# Fitting a nanobody to ribosomal protein S17e

The binding site on 30S ribosomal protein S17e, from the TACK group of archaea, poses a mixed chemical problem. Greasy helical side chains lie among charged ones, beside a polar, glycine-rich tail. A binder has to cover the nonpolar surface without leaving nearby charges buried and unpaired.

Target sequence: MVLGLVRNLALTLIEKYGKEFTTDFETNKKVVEKYVKFYSKSLRNMVAGYITSYMRKLDRVEEGEGVKGQS

Starting nanobody: QVQLQESGGGLVQAGGSLRLSCAASGNTSSIETMGWYRQAPGKERELVAGITRFGITKYADSVKGRFTISRDNAKNTVYLQMNSLKPEDTAVYYCAVISLPRYYLTEKDGYWGQGTQVTVSS

Structure prediction before any mutation:
Amino acid sequence: MVLGLVRNLALTLIEKYGKEFTTDFETNKKVVEKYVKFYSKSLRNMVAGYITSYMRKLDRVEEGEGVKGQS
Amino acid sequence: QVQLQESGGGLVQAGGSLRLSCAASGNTSSIETMGWYRQAPGKERELVAGITRFGITKYADSVKGRFTISRDNAKNTVYLQMNSLKPEDTAVYYCAVISLPRYYLTEKDGYWGQGTQVTVSS
Repeated sequence: MVLGLVRNLALTLIEKYGKEFTTDFETNKKVVEKYVKFYSKSLRNMVAGYITSYMRKLDRVEEGEGVKGQS
Repeated sequence: QVQLQESGGGLVQAGGSLRLSCAASGNTSSIETMGWYRQAPGKERELVAGITRFGITKYADSVKGRFTISRDNAKNTVYLQMNSLKPEDTAVYYCAVISLPRYYLTEKDGYWGQGTQVTVSS
């Protein structure tokens, strides 16, 4: 499936080049293009989008719990 | 369920070093992020450092350049090398593991240990 290909390639790139990726989609697009020659812009965008979502989730904080339930 | 075993805490003089270790056991296949929190008396718990299973790290500004987080995925173990320790680093340090790709722990997302005391004397 195309989604499985996107996920697997994104995770491979994160494993190899994770320190170069950021929370900015345009930056991640350039980094992905530096290492992979894509069949289409759509595939590149999907891979870069997956990586961007991954990087943004890393800094995510659950609201409410951190304020009320210290532990 | 994941069990965490922390070691390496203790008393050290300012300027000294300590290395914390935390081994995870049990259902470790779901672990995405490992890290360290600390809590000083009268203060809120804060993230010290986190590291993803791919080695992407985050540090609190107060420890950047002095502390280094690392992990050994084969052993499910996370380490915190603490150099140039200051009295302000005195706290209980908690190992944390998170089943999602994020640095910040919530009770739903992961586990933390019982803590190990680090005391830095002037």

All structures and outcomes here came from computer prediction, and real molecules may behave differently. Residues are numbered sequentially along each chain, without an antibody numbering scheme.

At the start, the nanobody's CDR2 loop rested on the target's helices, while CDR3 ran from target Y54 and L58 out to E62. Each mutant was compared with the parent sequence, meaning the best design up to that point. Edits always refer to the binder.

## 1. F54→L, Y103→F and G110→A

Predicted affinity was lower with these edits. In the parent sequence, binder F54 in CDR2 lay against target L11, I14, E15 and Y54. In CDR3, Y103 packed on target L58 and shared a backbone hydrogen bond with it, while G110 had no lasting contact. The mutant could not be placed reliably, and no single edit could be blamed.

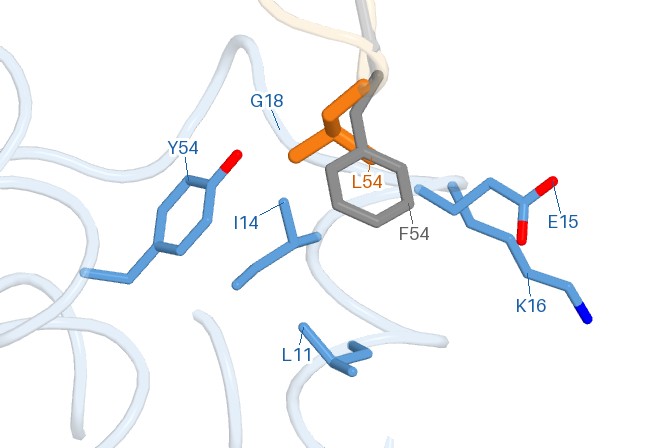
F54→L overlaid on the parent's pose near target L11, I14, E15 and Y54, with the old side chain gray, the new one orange and target residues blue. Throughout, dashed lines are the polar contacts of just the one model drawn; the discussion ignores those that don't recur across predictions.

## 2. F54→L

Alone, this edit also had a negative predicted effect, and the binding mode became uncertain. Leucine is hydrophobic but smaller than phenylalanine and lacks its flat face. In this arrangement of the complex, the ring may have been needed to span target L11, I14, E15 and Y54.

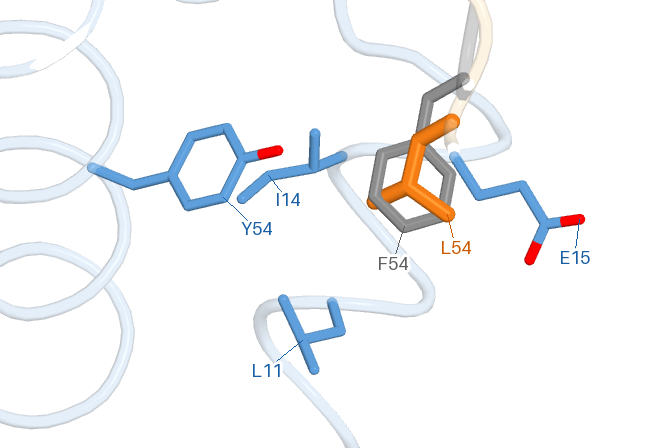
F54→L beside target L11, I14, E15 and Y54.

## 3. P101→F, R102→T and E107→A

These CDR3 edits lowered predicted affinity. Binder P101 had packed on target Y54 and formed a backbone hydrogen bond with L58. Binder R102 had a salt bridge with target E62, and binder E107 only grazed target E65. No dependable pose emerged. Losing either proline's rigidity or arginine's charge could have been responsible.

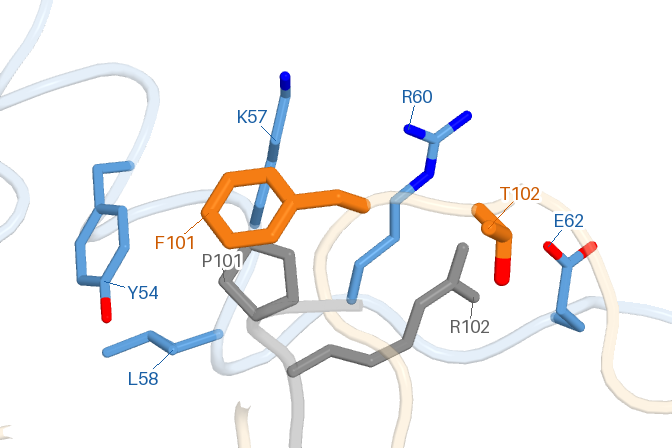
P101→F and R102→T overlaid on the parent's pose near target Y54, L58, R60 and E62.

## 4. R102→S

The predicted effect was negative, and the complex was poorly defined. Binder R102 had lain against target L58 and paired with E62, although it also sat near the positive R60. Serine offers neither reach nor charge, so the result suggested that arginine's attractions outweighed that repulsion.

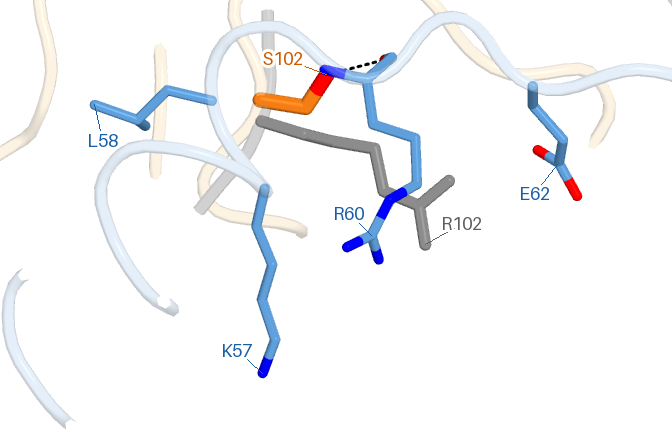
R102→S near target K57, L58, R60 and E62.

## 5. R102→D, Y103→I and Y104→D

This mutant had lower predicted affinity and no trustworthy pose. It replaced the binder's partner for target E62, the ring on target L58, and the ring on target D59 and V61. New aspartates facing acidic residues plausibly caused repulsion, though lost packing could have mattered as much.

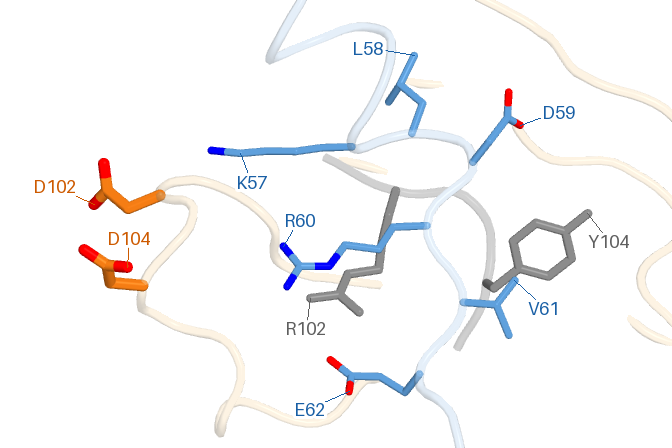
Y104→D and R102→D overlaid on the parent's pose near target L58, D59, V61 and E62.

## 6. F54→L and L105→P

Predicted affinity came out lower, with the binder's position unresolved. L105 in CDR3 had made no consistent contact with the target. Because removing the binder's F54 ring was already unfavorable by itself, this pair revealed little about the proline.

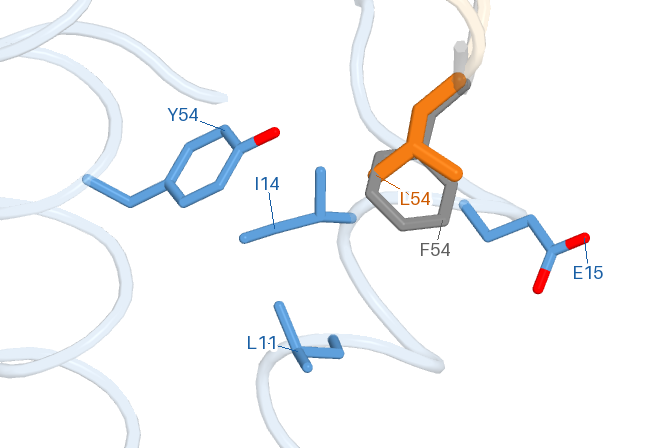
F54→L with target L11, I14, E15 and Y54.

## 7. F54→L, K58→S and Y103→H

Together these had a negative predicted effect. Besides shrinking binder F54, they removed the CDR2 lysine that formed a salt bridge with target D59 and swapped the tyrosine on target L58 for a smaller, polar ring. Without a credible pose, their contributions could not be separated.

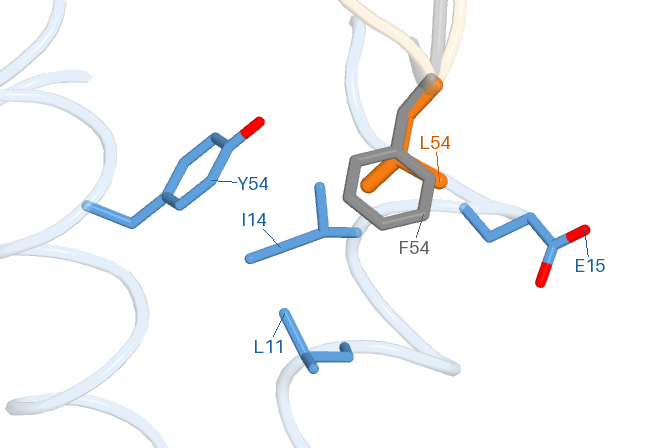
F54→L overlaid on the parent's pose beside target L11, I14, E15 and Y54.

## 8. I56→L and L105→P

Predicted affinity was higher, and this mutant became the parent sequence. In CDR2, L56 kept isoleucine's packing on target G18 and M55 and also reached K19. Binder P105 merely brushed target E65 and V67.

The whole pose shifted. Binder framework residue R45 gained a backbone hydrogen bond with target K68, and binder Y104 reached target G69. Binder T52 lost its packing on target L58, while binder D109 moved away from the like-charged target E62. Leucine's different branching or proline's stiffening of CDR3 may have encouraged the move, but neither edit was tested alone.

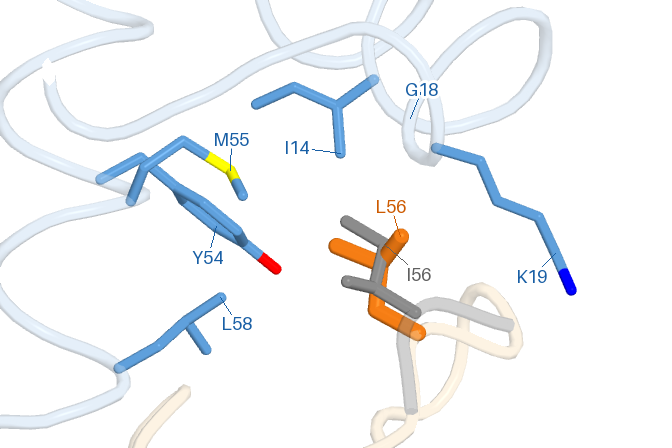
I56→L among target I14, G18, K19, M55 and L58.

## 9. L100→E

This CDR3 edit had a positive predicted effect and was carried forward. Leucine had made no stable target contact, whereas glutamate packed against target K57 and formed a salt bridge with it. Binder P101 now touched that lysine too. The new charge pair apparently outweighed the closer approach of binder R102 to target K57, both being positive.

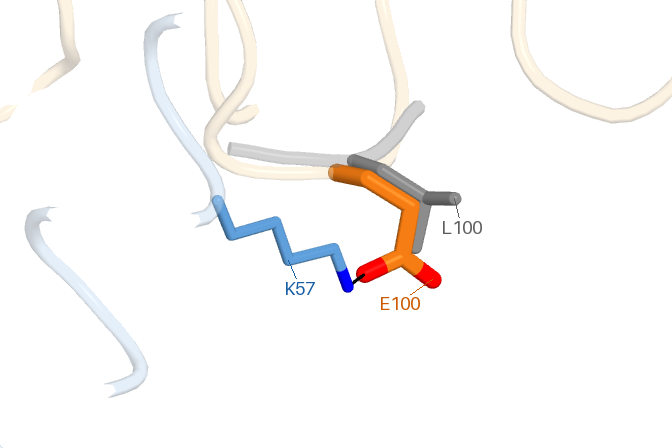
L100→E next to target K57.

## 10. L56→T

Predicted affinity was far lower, and the mutant had no well-defined pose. Binder L56 had covered target G18, K19 and M55. Threonine is shorter and carries a hydroxyl, so it probably filled this space poorly. Glycine leaves an opening on a helix surface that a larger nonpolar group can occupy.

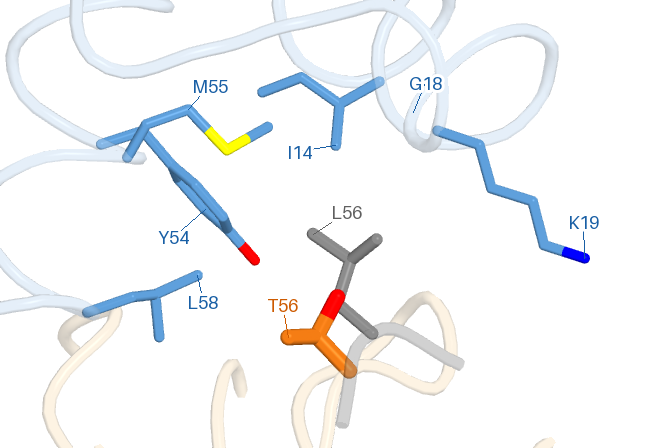
L56→T near target G18, K19 and M55.

## 11. Y103→F

Removing this hydroxyl lowered predicted affinity. The binder's ring still packed on target L58, but the backbone hydrogen bond disappeared. Binder K58 and Y104 lost their contacts with target D59, and binder R102 left target L58, although binder T52 regained it. A side-chain hydroxyl is not part of a bond between backbones, so the effect was presumably indirect, through the way the loop was seated.

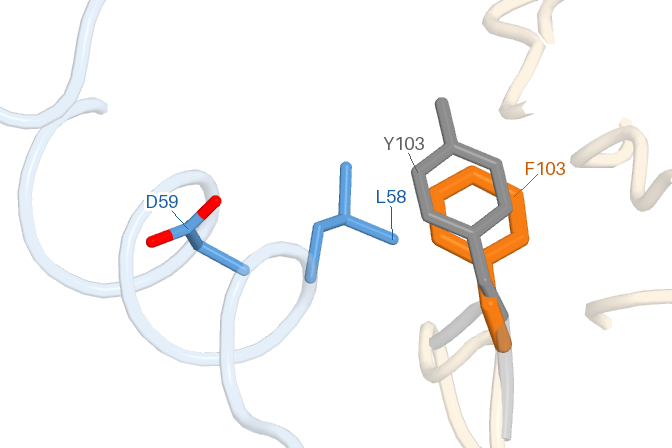
Y103→F beside target L58 and D59.

## 12. T52→A, F54→L and I98→V

The predicted effect was positive, and all three edits entered the parent sequence. By this stage binder F54 packed only on target I14 and E15. Leucine kept those contacts and reached L11, while binder L56 gained target I14. Binder A52 in CDR2 lightly touched target Y54 and L58, V98 in CDR3 stayed out of contact, and R102 lost its packing on target L58.

F54→L had been unfavorable in the starting design. The shifted pose or the smaller neighbor at binder position 52 may have changed which shape fitted, though the gain belonged to the edits as a group.

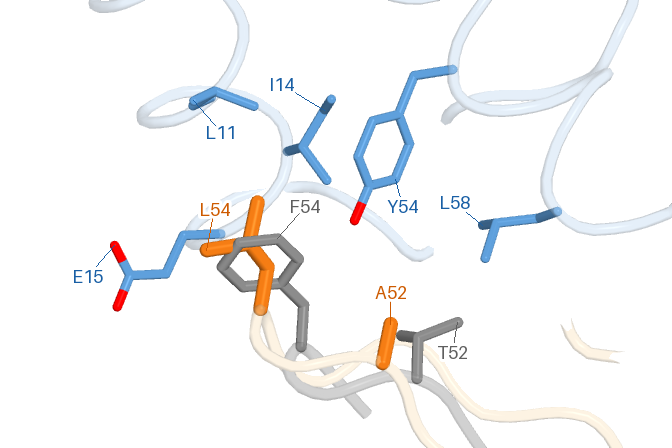
F54→L and T52→A near target L11, I14, E15, Y54 and L58.

## 13. E107→S

Predicted affinity rose, making this the new parent sequence. Binder E107 had no persistent contact, but serine hydrogen-bonded to target E65, partly through backbone atoms. A small, neutral hydroxyl can probably approach this acidic stretch more easily than another carboxylate can.

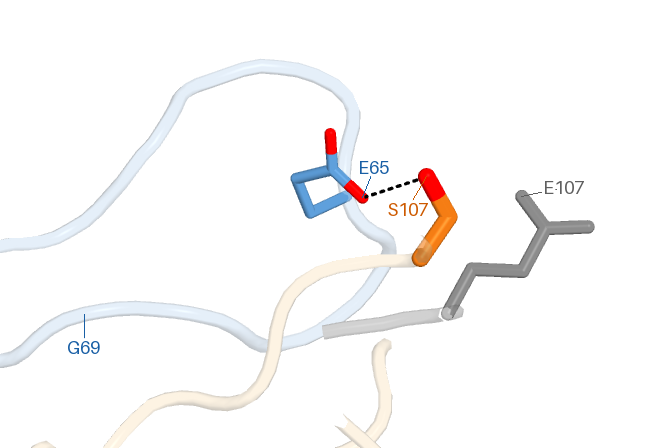
E107→S near target E65 and G69.

## 14. L54→H and L56→H

The predicted effect was strongly negative. Of the target residues L11, I14 and E15 covered by binder L54, histidine kept only I14. Binder L56 had come to cover target I14, G18, M55 and L58, and its replacement kept only L58. Binder E100 and Y104 also lost packing on target K57 and D59, respectively. Polar rings seemed poorly suited to this largely nonpolar patch.

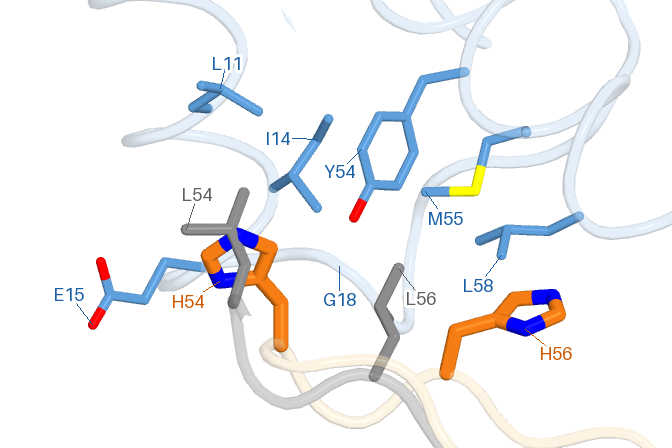
L54→H and L56→H facing target L11, I14, E15, G18, M55 and L58.

## 15. L54→F and T106→S

This pair gave much lower predicted affinity. The binder's restored phenylalanine touched only target E15, losing L11 and I14. In CDR3, serine kept threonine's contact with target E62 but lost E65, and binder E100 stopped packing on target K57. The ring appeared to fit the remodelled interface poorly, although the serine may have shared the blame.

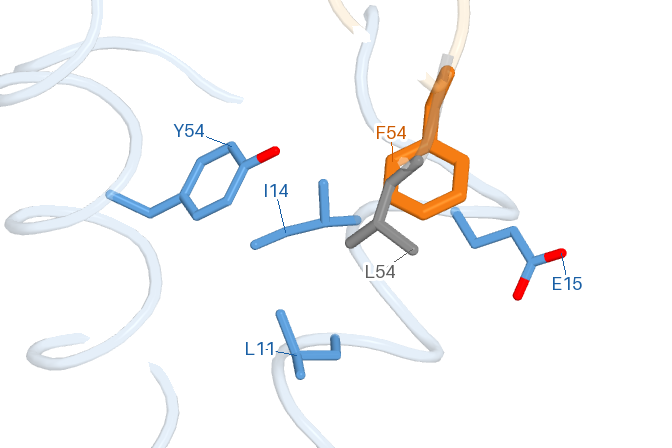
L54→F against target L11, I14, E15 and Y54.

## 16. T28→I, Y103→L and T106→S

Predicted affinity fell sharply, and no convincing pose remained. T28 in CDR1 had no regular target contact, whereas binder Y103 had held target L58 and binder T106 had lain against target E62 and E65. Losing the tyrosine was a plausible cause, given mutant 11, but its share was unknown.

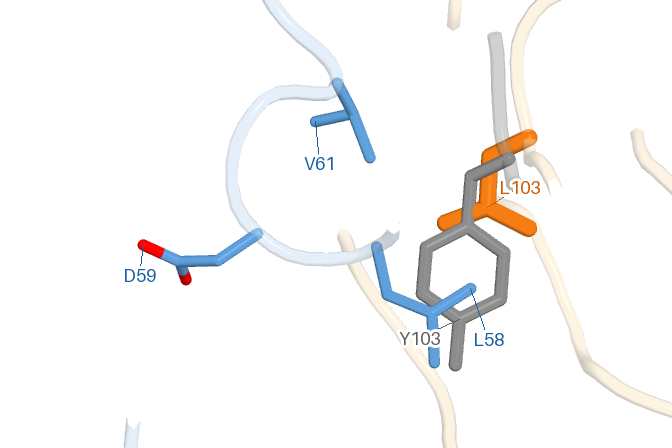
Y103→L near target L58, D59 and V61.

## 17. L54→K, P105→E and T106→S

These edits had a large negative predicted effect and left the binding mode undetermined. Lysine brought a charge to the position facing target L11 and I14, which nearby E15 may not have compensated. Glutamate replaced the binder's rigid proline close to acidic target E65. T106→S was never tried alone, so its own cost remained unclear.

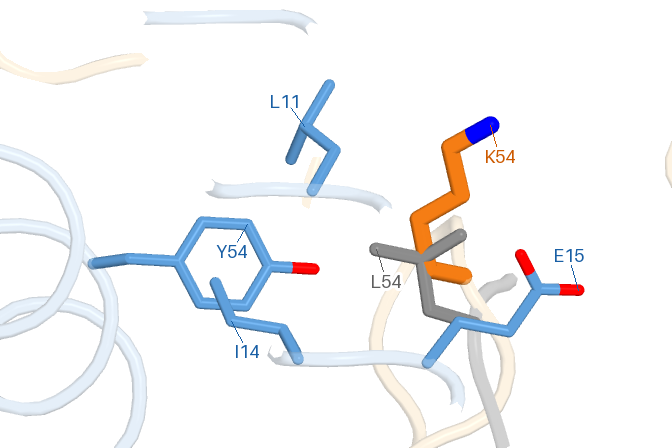
L54→K near target L11, I14, E15 and Y54.

## 18. E100→Y

Predicted affinity was lower with tyrosine. It still packed on target K57 and hydrogen-bonded to it, but the salt bridge was gone, and binder P101 lost its contact with that lysine. Alongside mutant 9, this suggested that a negative charge suited the position better than either a neutral polar ring or leucine.

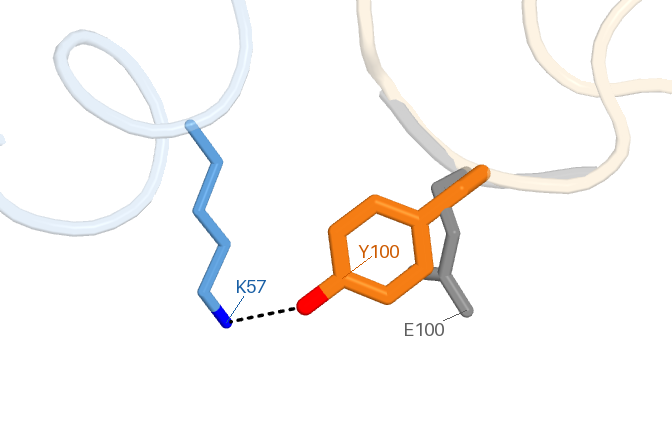
E100→Y next to target K57.

## What the target wants from a binder

The best design overall was mutant 13, carrying T52→A, F54→L, I56→L, I98→V, L100→E, L105→P and E107→S. Its predicted affinity was far higher than that of the starting nanobody, and the modelled interface was moderately confident.

Final nanobody: QVQLQESGGGLVQAGGSLRLSCAASGNTSSIETMGWYRQAPGKERELVAGIARLGLTKYADSVKGRFTISRDNAKNTVYLQMNSLKPEDTAVYYCAVVSEPRYYPTSKDGYWGQGTQVTVSS

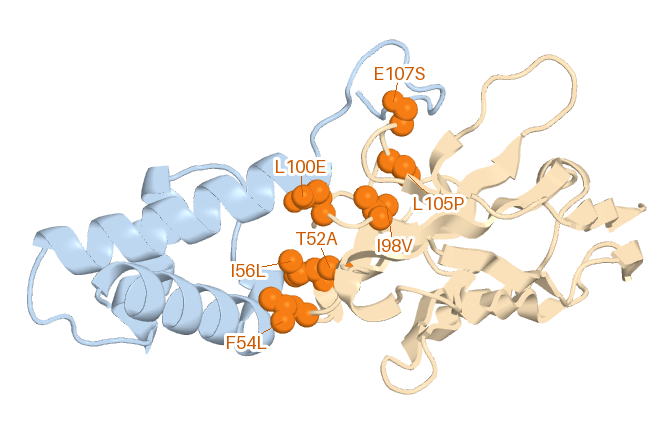
The final complex, with the target pale blue, the binder pale orange and side chains that differ from the start shown as orange spheres.

On the helices, the predictions favored nonpolar CDR2 side chains: binder L54 on target L11, I14 and E15, and binder L56 on target I14, G18, M55 and L58. The choice between leucine and phenylalanine at binder position 54 depended on the surrounding design.

Around this patch they favored complementary charges, with binder E100 paired to target K57 and binder R102 to target E62. Binder K58 paired with target D59, though it was never tested alone. Binder P101 and Y103 held the backbone of target L58, with tyrosine preferred over phenylalanine at 103.

Along the tail, the predictions favored a small hydrogen-bonding residue at binder position 107, facing target E65. Binder Y104 and T106 supplied packing, while framework Y37 and W112 lay against target V67 and framework R45 bonded to the backbone of target K68.

The predictions argued against polar or charged replacements for the CDR2 leucines, against removing the charges at binder positions 100 and 102, and against replacing binder Y103.